The surface we are looking at belongs to Skp, a molecular chaperone from Gammaproteobacteria. The binder covers a long, mostly helical stretch of it, where phenylalanines, leucines and methionines lie among glutamines and charged side chains.

Here is the target sequence: MLKWTKIAVASLFFVATSVMAAGSNIAVVDMERALFQSEGAKASFKQVEDQFGDDLGKIKTLEKEMMASQEKLKKDGAIMSDEEQRKIRNDIKEKQSEFKFFAGKLQQAEQQWRQQFFRANLPRLQEILKSLIESEKVDIVLNGQAVIHVTPDLDLTKKLLNKLNEASAAK

And here is our starting design, a 76-residue minibinder that meets Skp through its second and third helices: SRSAELAAAAISGPGGRFLRSLGELLAAADRMLEILREFFEEDGDEDYEEEIENIEEIIQILENQVAQDIYYAPPQ

A model of the two together, with the target as the first chain:
């Protein structure tokens, strides 16, 4: 009668033979933010800045004048006639209409500048991004605007910005 | 308010002159809205509703632009 007694030795043999898994390198990039914070964008915006400064100055004047009208009504309103109060309220409506015109003009000019600047620089931005993807060995790039959270190590937006600025300085 | 916080961040932040100009515009729009709302509440005989709606629309557009640009600004 042959009896086999097996002693189970639990070998804690963790040879972590690291099979280096070919993992996917993921990066996050906000191309628009990198472009619009670049030195090239600042230089381009400087060319339209006089128009923005003029209209912004008019807007600030309108704001100050409306505040003065509001203070006058608060201070003196109880002793003003209905006609005097109506004149101030009509003046406020006219200043609001003027504010709307200049604010709309400014907002539209900025949107037009952003669209034209982005379109003009998109090929260069894509070329630099392609080079960055290759050098960082990135497999997948996510749009930073669609990402809720990313650690700094995975966010290449600043590296892209720096590459944009280096290319501008070389010229 | 959200508008005031965004405007202050844009004006004082490192985003450059472009973002500061947007912040200044947003601050002005927010102040204008506050003035119009006070008149609307104090004077039931006068209708500022259209003026308020116009400024609210401009503010919402500016808030979205400013918030986006601040999100990727360099840290302080």
């Amino acid at each position: 009668m042959l009896k086999w007694t097996k002693i189970a030795v639990a070998s804690l043999f963790f040879v972590a033979t690291s099979v280096m898994a070919a993992g996917s390198n993921i990066a996050v990039v906000d191309m628009e933010r990198a472009l619009f914070q670049s030195e090239g964008a600042k230089a381009s915006f400087k060319q339209v800045e006089d128009q923005f400064g003029d209209d912004l100055g008019k807007i600030k004047t309108l704001e100050k004048e409306m505040m003065a009208s509001q203070e006058k009504l608060k201070k003196d309103g109880a002793i003003m006639s209905d006609e005097e109060q109506r004149k101030i309220r009509n003046d406020i409506k006219e200043k609001q209409s003027e504010f709307k015109f200049f604010a709309g003009k400014l907002q539209q000019a900025e949107q037009q500048w952003r669209q034209q600047f982005f379109r003009a620089n998109l090929p260069r931005l894509q070329e630099i991004l392609k080079s960055l993807i290759e050098s960082e060995k990135v497999d997948i790039v996510l749009n930073g605007q669609a990402v809720i959270h990313v650690t700094p190590d995975l966010d290449l937006t600043k590296k892209l910005l720096n590459k944009l600025n280096e290319a501008s300085a070389a010229k | 308010s959200r508008s005031a916080e965004l405007a202050a961040a844009a004006i004082s932040g490192p985003g450059g002159r472009f973002l500061r100009s947007l912040g200044e515009l947003l601050a002005a729009a927010d102040r204008m809205l506050e003035i119009l709302r006070e008149f609307f509440e104090e004077d039931g005989d006068e209708d500022y509703e259209e003026e308020i709606e116009n400024i609210e629309e401009i503010i919402q557009i500016l808030e979205n632009q400013v918030a986006q640009d601040i999100y990727y600004a360099p840290p302080q």

Every structure and outcome that follows is a computational prediction, and none comes from an experiment. We compare each variant with the running best, initially the starting design.

## Variant 1: Y71D

We begin in binder helix 3, where Y71 only grazes Skp's R33. With Y71D in place, predicted binding stays level. The aspartate just brushes Skp's Q37, so this position probably contributes little. We keep the starting design.

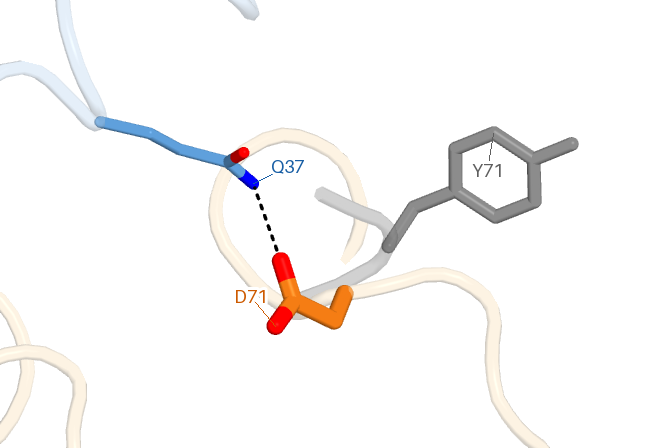
Y71D beside target Q37, with the old binder laid onto the new pose, the old side chain gray, the new one orange and the target residue blue. Each close-up shows one of several predicted models, with close polar atoms joined by dashes; the discussion ignores those that don't recur across predictions.

## Variant 2: M32R/E42Y

Both swaps sit in helix 2. M32 rests against Skp's L62, E63, M66 and F99, while E42 has no lasting partner. Here M32R/E42Y raises predicted binding greatly and becomes the running best.

R32 retains the target's M66 and F99 and adds hydrogen bonds to Q70 and Q96, while Y42 stays unengaged. That points toward the arginine, but we cannot separate the two swaps.

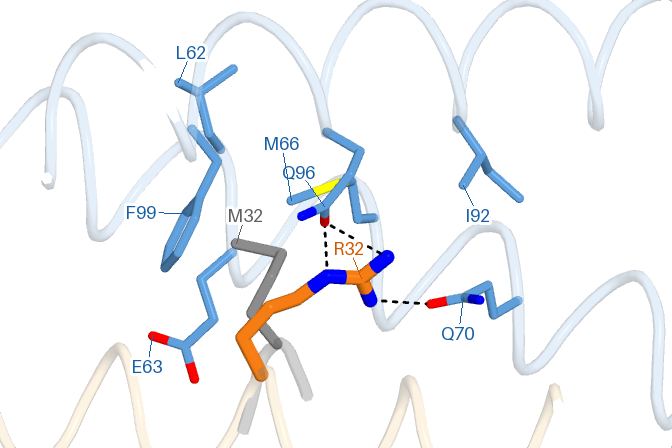
M32R among target E63, M66, Q70, Q96 and F99.

## Variant 3: R32K/Y71I

Now we replace that hydrogen-bonding arginine, along with Y71 at the edge of Skp's R33. From what the model says, R32K/Y71I likely diminishes binding sharply. The binder shifts, K32 lies against target M67 and Q70 without either hydrogen bond, and I71 skims Q37. Losing the arginine's contacts may matter, though either swap could contribute.

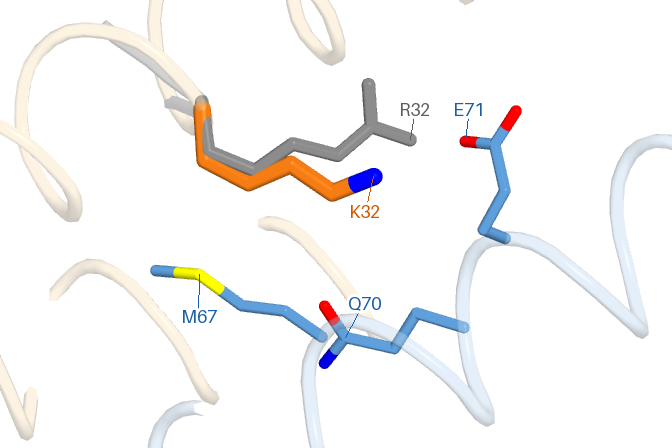
R32K near target M67, Q70 and E71, with the old binder laid onto the new pose.

## Variant 4: Q65D

Q65, in helix 3, has no consistent contact with Skp at this stage. Relative to the running best, Q65D makes the modelled interaction weaker. The aspartate presses against Skp's E110, and the two negative charges probably repel.

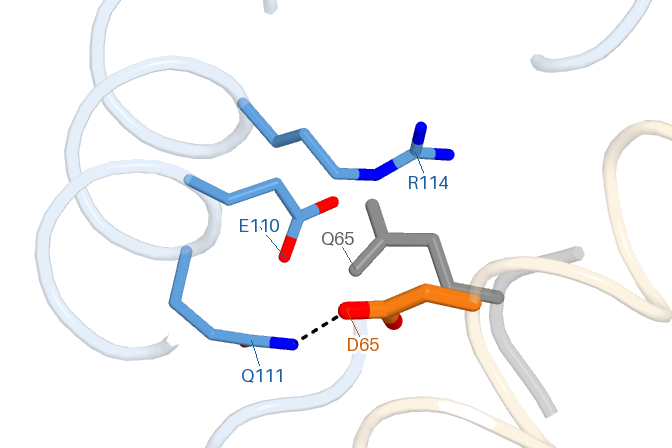
Q65D beside target E110, Q111 and R114.

## Variant 5: F18H/Y72H

F18 in helix 2 touches Skp's F45, E110 and W113, and Y72 in helix 3 touches its D30 and R33. With F18H/Y72H in place, computed binding falls. H18 meets target F36, F45 and W113 and hydrogen bonds to R114, while H72 keeps only D30. Smaller, polar rings may serve less well at one or both sites.

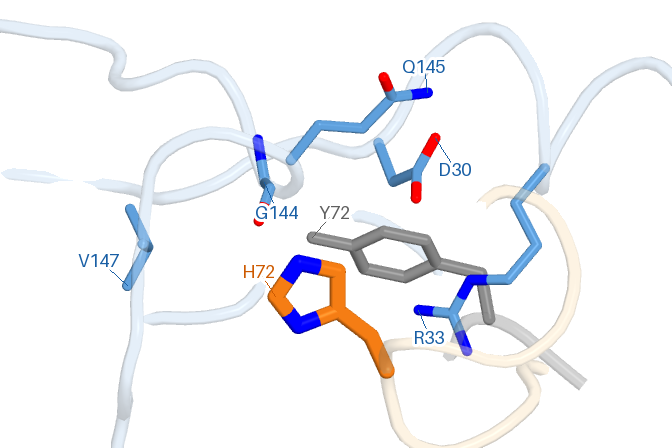
Y72H near target D30, R33 and Q145, with the old binder laid onto the new pose.

## Variant 6: E51M

E51, in helix 3, leans on Skp's Q96 and forms a salt bridge with its K100. Here E51M raises predicted binding, and we carry it forward. The pose shifts, and methionine settles against target I92, K93 and Q96, with a backbone hydrogen bond to Q96. Covering the carbon-rich parts of those side chains seems worth more than the salt bridge.

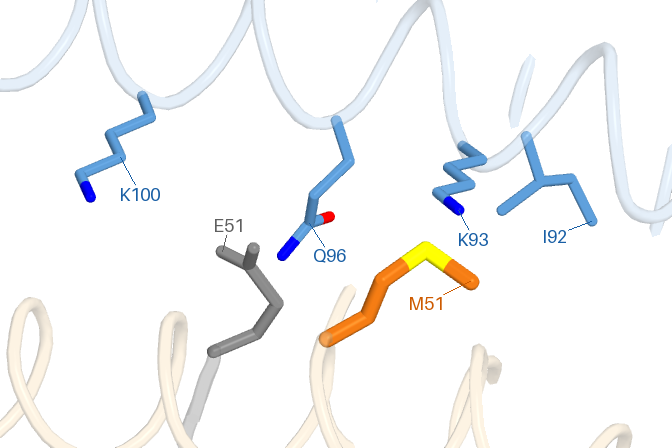
E51M among target I92, K93, Q96 and K100.

## Variant 7: Q65N/Y72K

In this new pose, the binder's Q65 hydrogen bonds to Skp's Q107 and E110, and its Y72 to Skp's E32 and Q145. The model suggests that Q65N/Y72K likely diminishes binding. All four bonds disappear. N65 still touches target Q107, and K72 touches R33 with a backbone hydrogen bond to Q37. Shorter reach, the missing ring or both could be responsible.

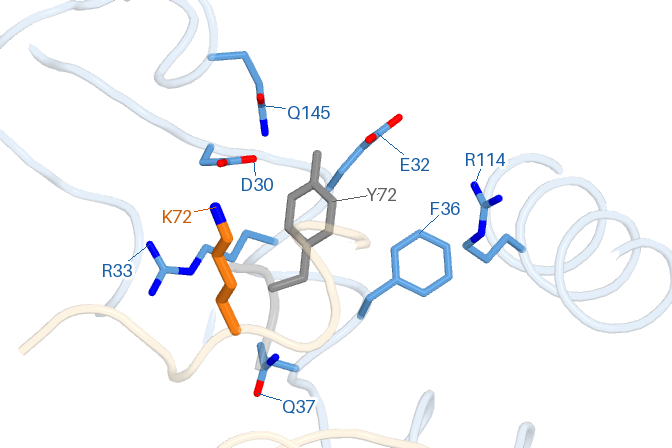
Y72K among target E32, R33, Q37 and Q145.

## Variant 8: A28K

Back in helix 2, little A28 scarcely reaches Skp's I59, E63 and F99. Relative to the running best, A28K makes the predicted interaction stronger, so we keep it. Lysine lies against target E63, and elsewhere the binder's S21 and N54 gain hydrogen bonds to Skp's K60 and Q96, respectively. A longer, positive side chain plausibly suits this acidic neighbor, although no salt bridge appears between them.

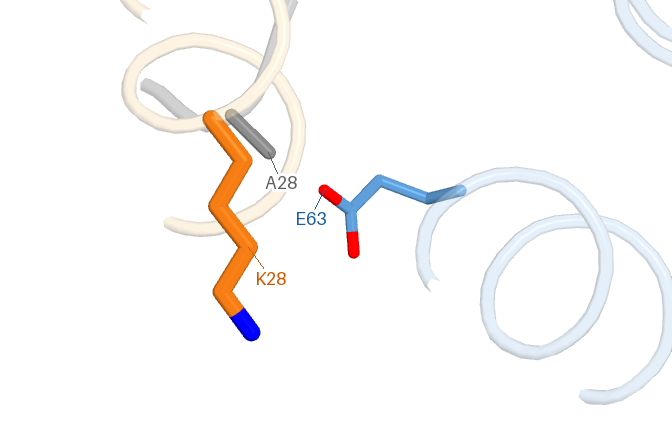
A28K beside target E63, with the old binder laid onto the new pose.

## Variant 9: F18V

The binder's F18 now nestles among Skp's F45, E49, F52, L56 and L106. With F18V in place, expected binding stays level. Valine reaches only F45 and E49 of that group, so a smaller nonpolar side chain apparently suffices. The running best retains F18.

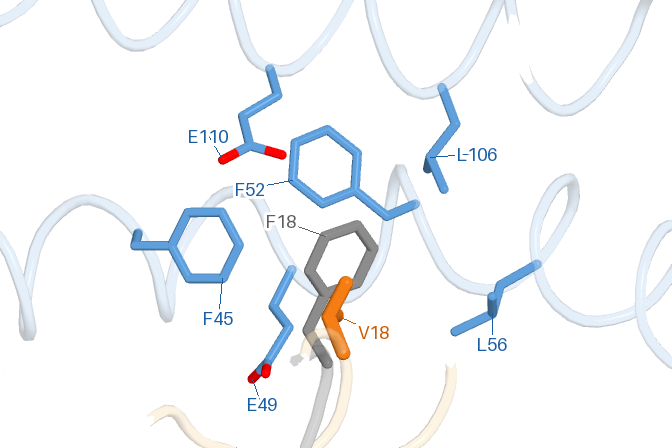
F18V among target F45, E49, F52, L56 and L106.

## Variant 10: Q65W/Y71R

In helix 3, Q65 contacts Skp's Q107 and E110, and Y71 now contacts its D30 and R33. Here Q65W/Y71R keeps predicted binding steady. Tryptophan spreads over target A103, L106 and Q107 and preserves the hydrogen bond to E110, while arginine makes a salt bridge with D30. These may simply be comparable contacts, and we keep neither swap.

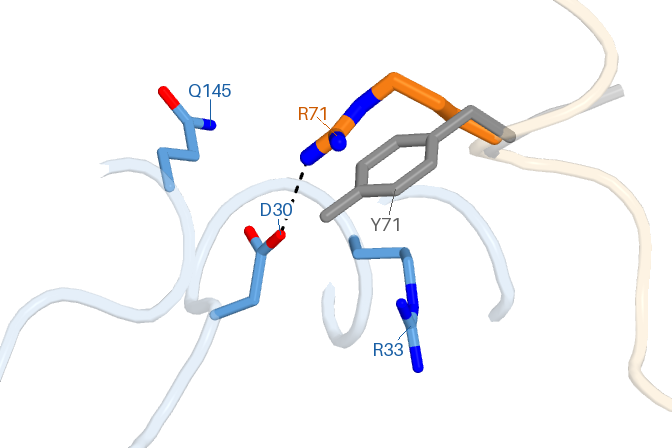
Y71R beside target D30, R33 and Q145.

## Variant 11: M51K

We return to the binder's M51, lying against Skp's R89, I92, K93 and Q96. From what the model says, M51K likely diminishes binding severely. No reliable pose emerges, so we have no new contacts to read. A positive charge beside the target's R89 and K93 is a plausible cause.

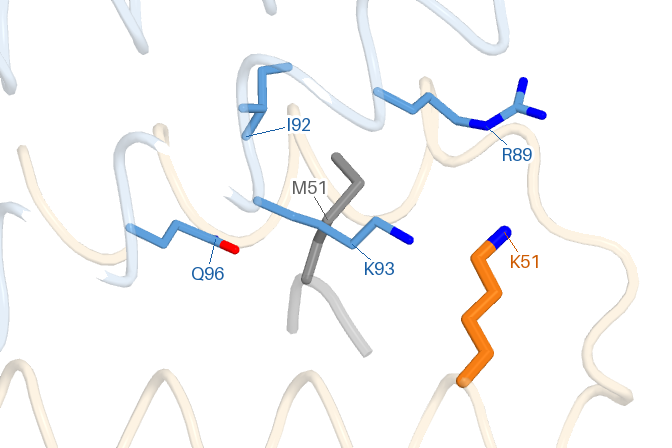
M51K laid onto the earlier design's pose, near target R89, I92, K93 and Q96.

## Variant 12: I35K

I35, in helix 2, makes only glancing contact with Skp's M67, Q70 and E71. Relative to the running best, I35K makes the computed interaction much weaker. The binder cannot be placed with confidence. Such light contacts hardly explain the loss, but perhaps isoleucine supports the binder's own fold.

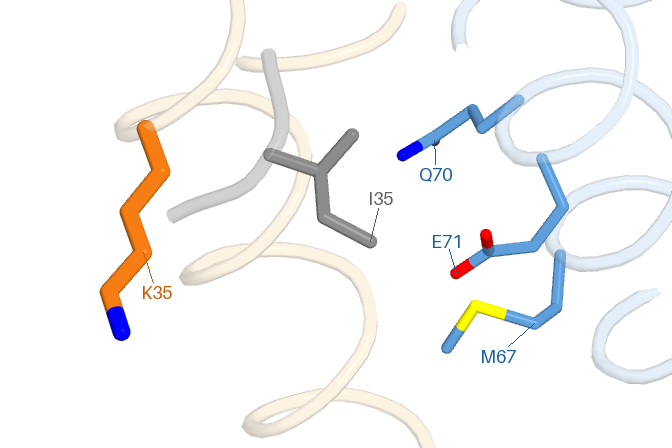
I35K laid onto the earlier design's pose, near target M67, Q70 and E71.

## Variant 13: L62Y/A73S

L62 in helix 3 sits against Skp's F99, and the loop residue A73 makes a backbone hydrogen bond to Skp's Q37. With L62Y/A73S in place, predicted binding falls steeply. Again the pose is uncertain. The bulkier tyrosine may crowd the interface, though we cannot rule out the serine.

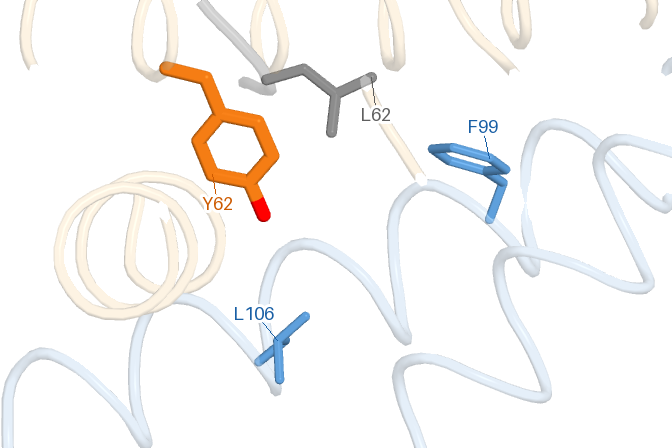
L62Y laid onto the earlier design's pose, near target F99 and L106.

## Variant 14: R17L/F18D

In helix 2, R17 brushes Skp's E49, and F18 occupies the largely nonpolar patch around Skp's F45 and F52. Here R17L/F18D lowers modelled binding. L17 finds no steady partner, and D18 keeps only target L56. A charge probably suits this oily patch poorly, but the pair leaves that unproven.

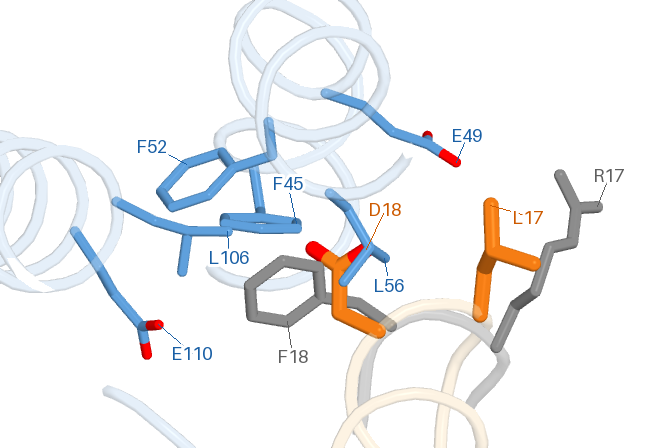
R17L and F18D near target F45, E49, F52 and L56.

## Variant 15: R32M

The binder's R32 now forms a salt bridge with Skp's E63 and lies along M66, M67 and Q70. By the model's account, R32M likely has no effect on binding. Methionine loses the salt bridge but holds the other contacts, so in this background a long side chain that fits seems to matter more than charge. R32 stays.

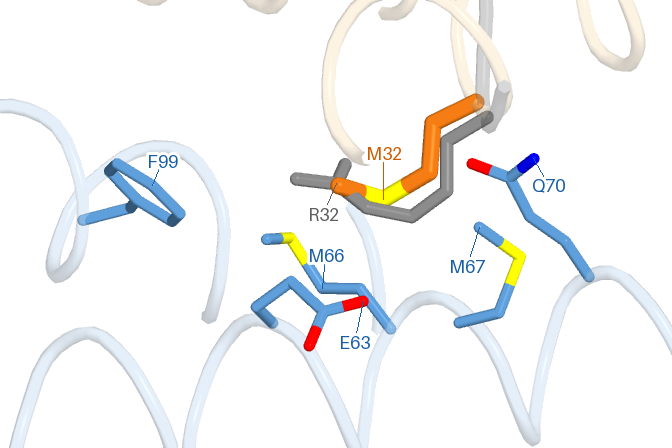
R32M among target E63, M66, M67 and Q70.

## Variant 16: R32L/D47Y

We change the same arginine together with D47 in helix 3, which forms salt bridges with Skp's R89 and K93. Relative to the running best, R32L/D47Y makes the predicted interaction far weaker. Leucine reaches only target M67, and tyrosine touches R89 with neither salt bridge. Reduced packing, lost charge pairing or both may explain the drop.

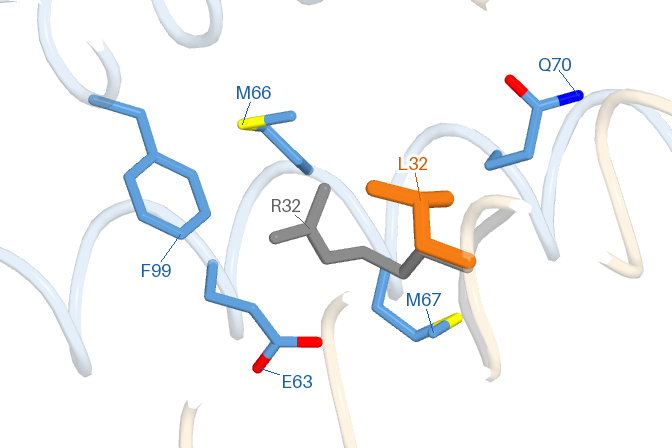
R32L among target E63, M66, M67 and Q70.

## The overall best

Our best design carries A28K/M32R/E42Y/E51M and is predicted to bind far better than the start. Its sequence is: SRSAELAAAAISGPGGRFLRSLGELLAKADRRLEILREFFEYDGDEDYEEMIENIEEIIQILENQVAQDIYYAPPQ

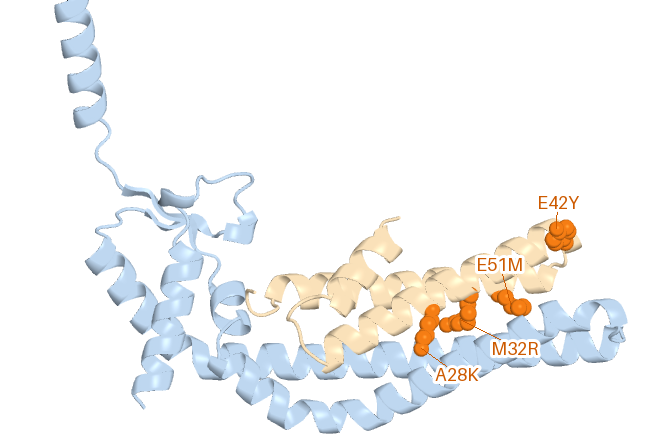
The whole final complex, with Skp pale blue, the binder pale orange and the side chains that differ from the start as orange spheres.

So what does Skp want from a binder? Along binder helix 2, the predictions favor lysine at 28, beside target E63, and a long arginine or methionine at 32, against M66, M67 and Q70. Binder position 18 takes a nonpolar side chain, either phenylalanine or valine. Y42 comes along without any demonstrated role.

Along helix 3, they favor methionine at 51, against target I92, K93 and Q96, and a neutral side chain at 65 that can hydrogen bond to target E110. Paired swaps suggest, less firmly, keeping the binder's D47 for its salt bridges, L62 for its packing and Y72 for its ring and hydrogen bonds. Position 71 appears more forgiving.

The predictions argue against lysine at binder positions 35 and 51 and aspartate at 65. More tentatively, they discourage polar residues at 18 and lysine or leucine at 32.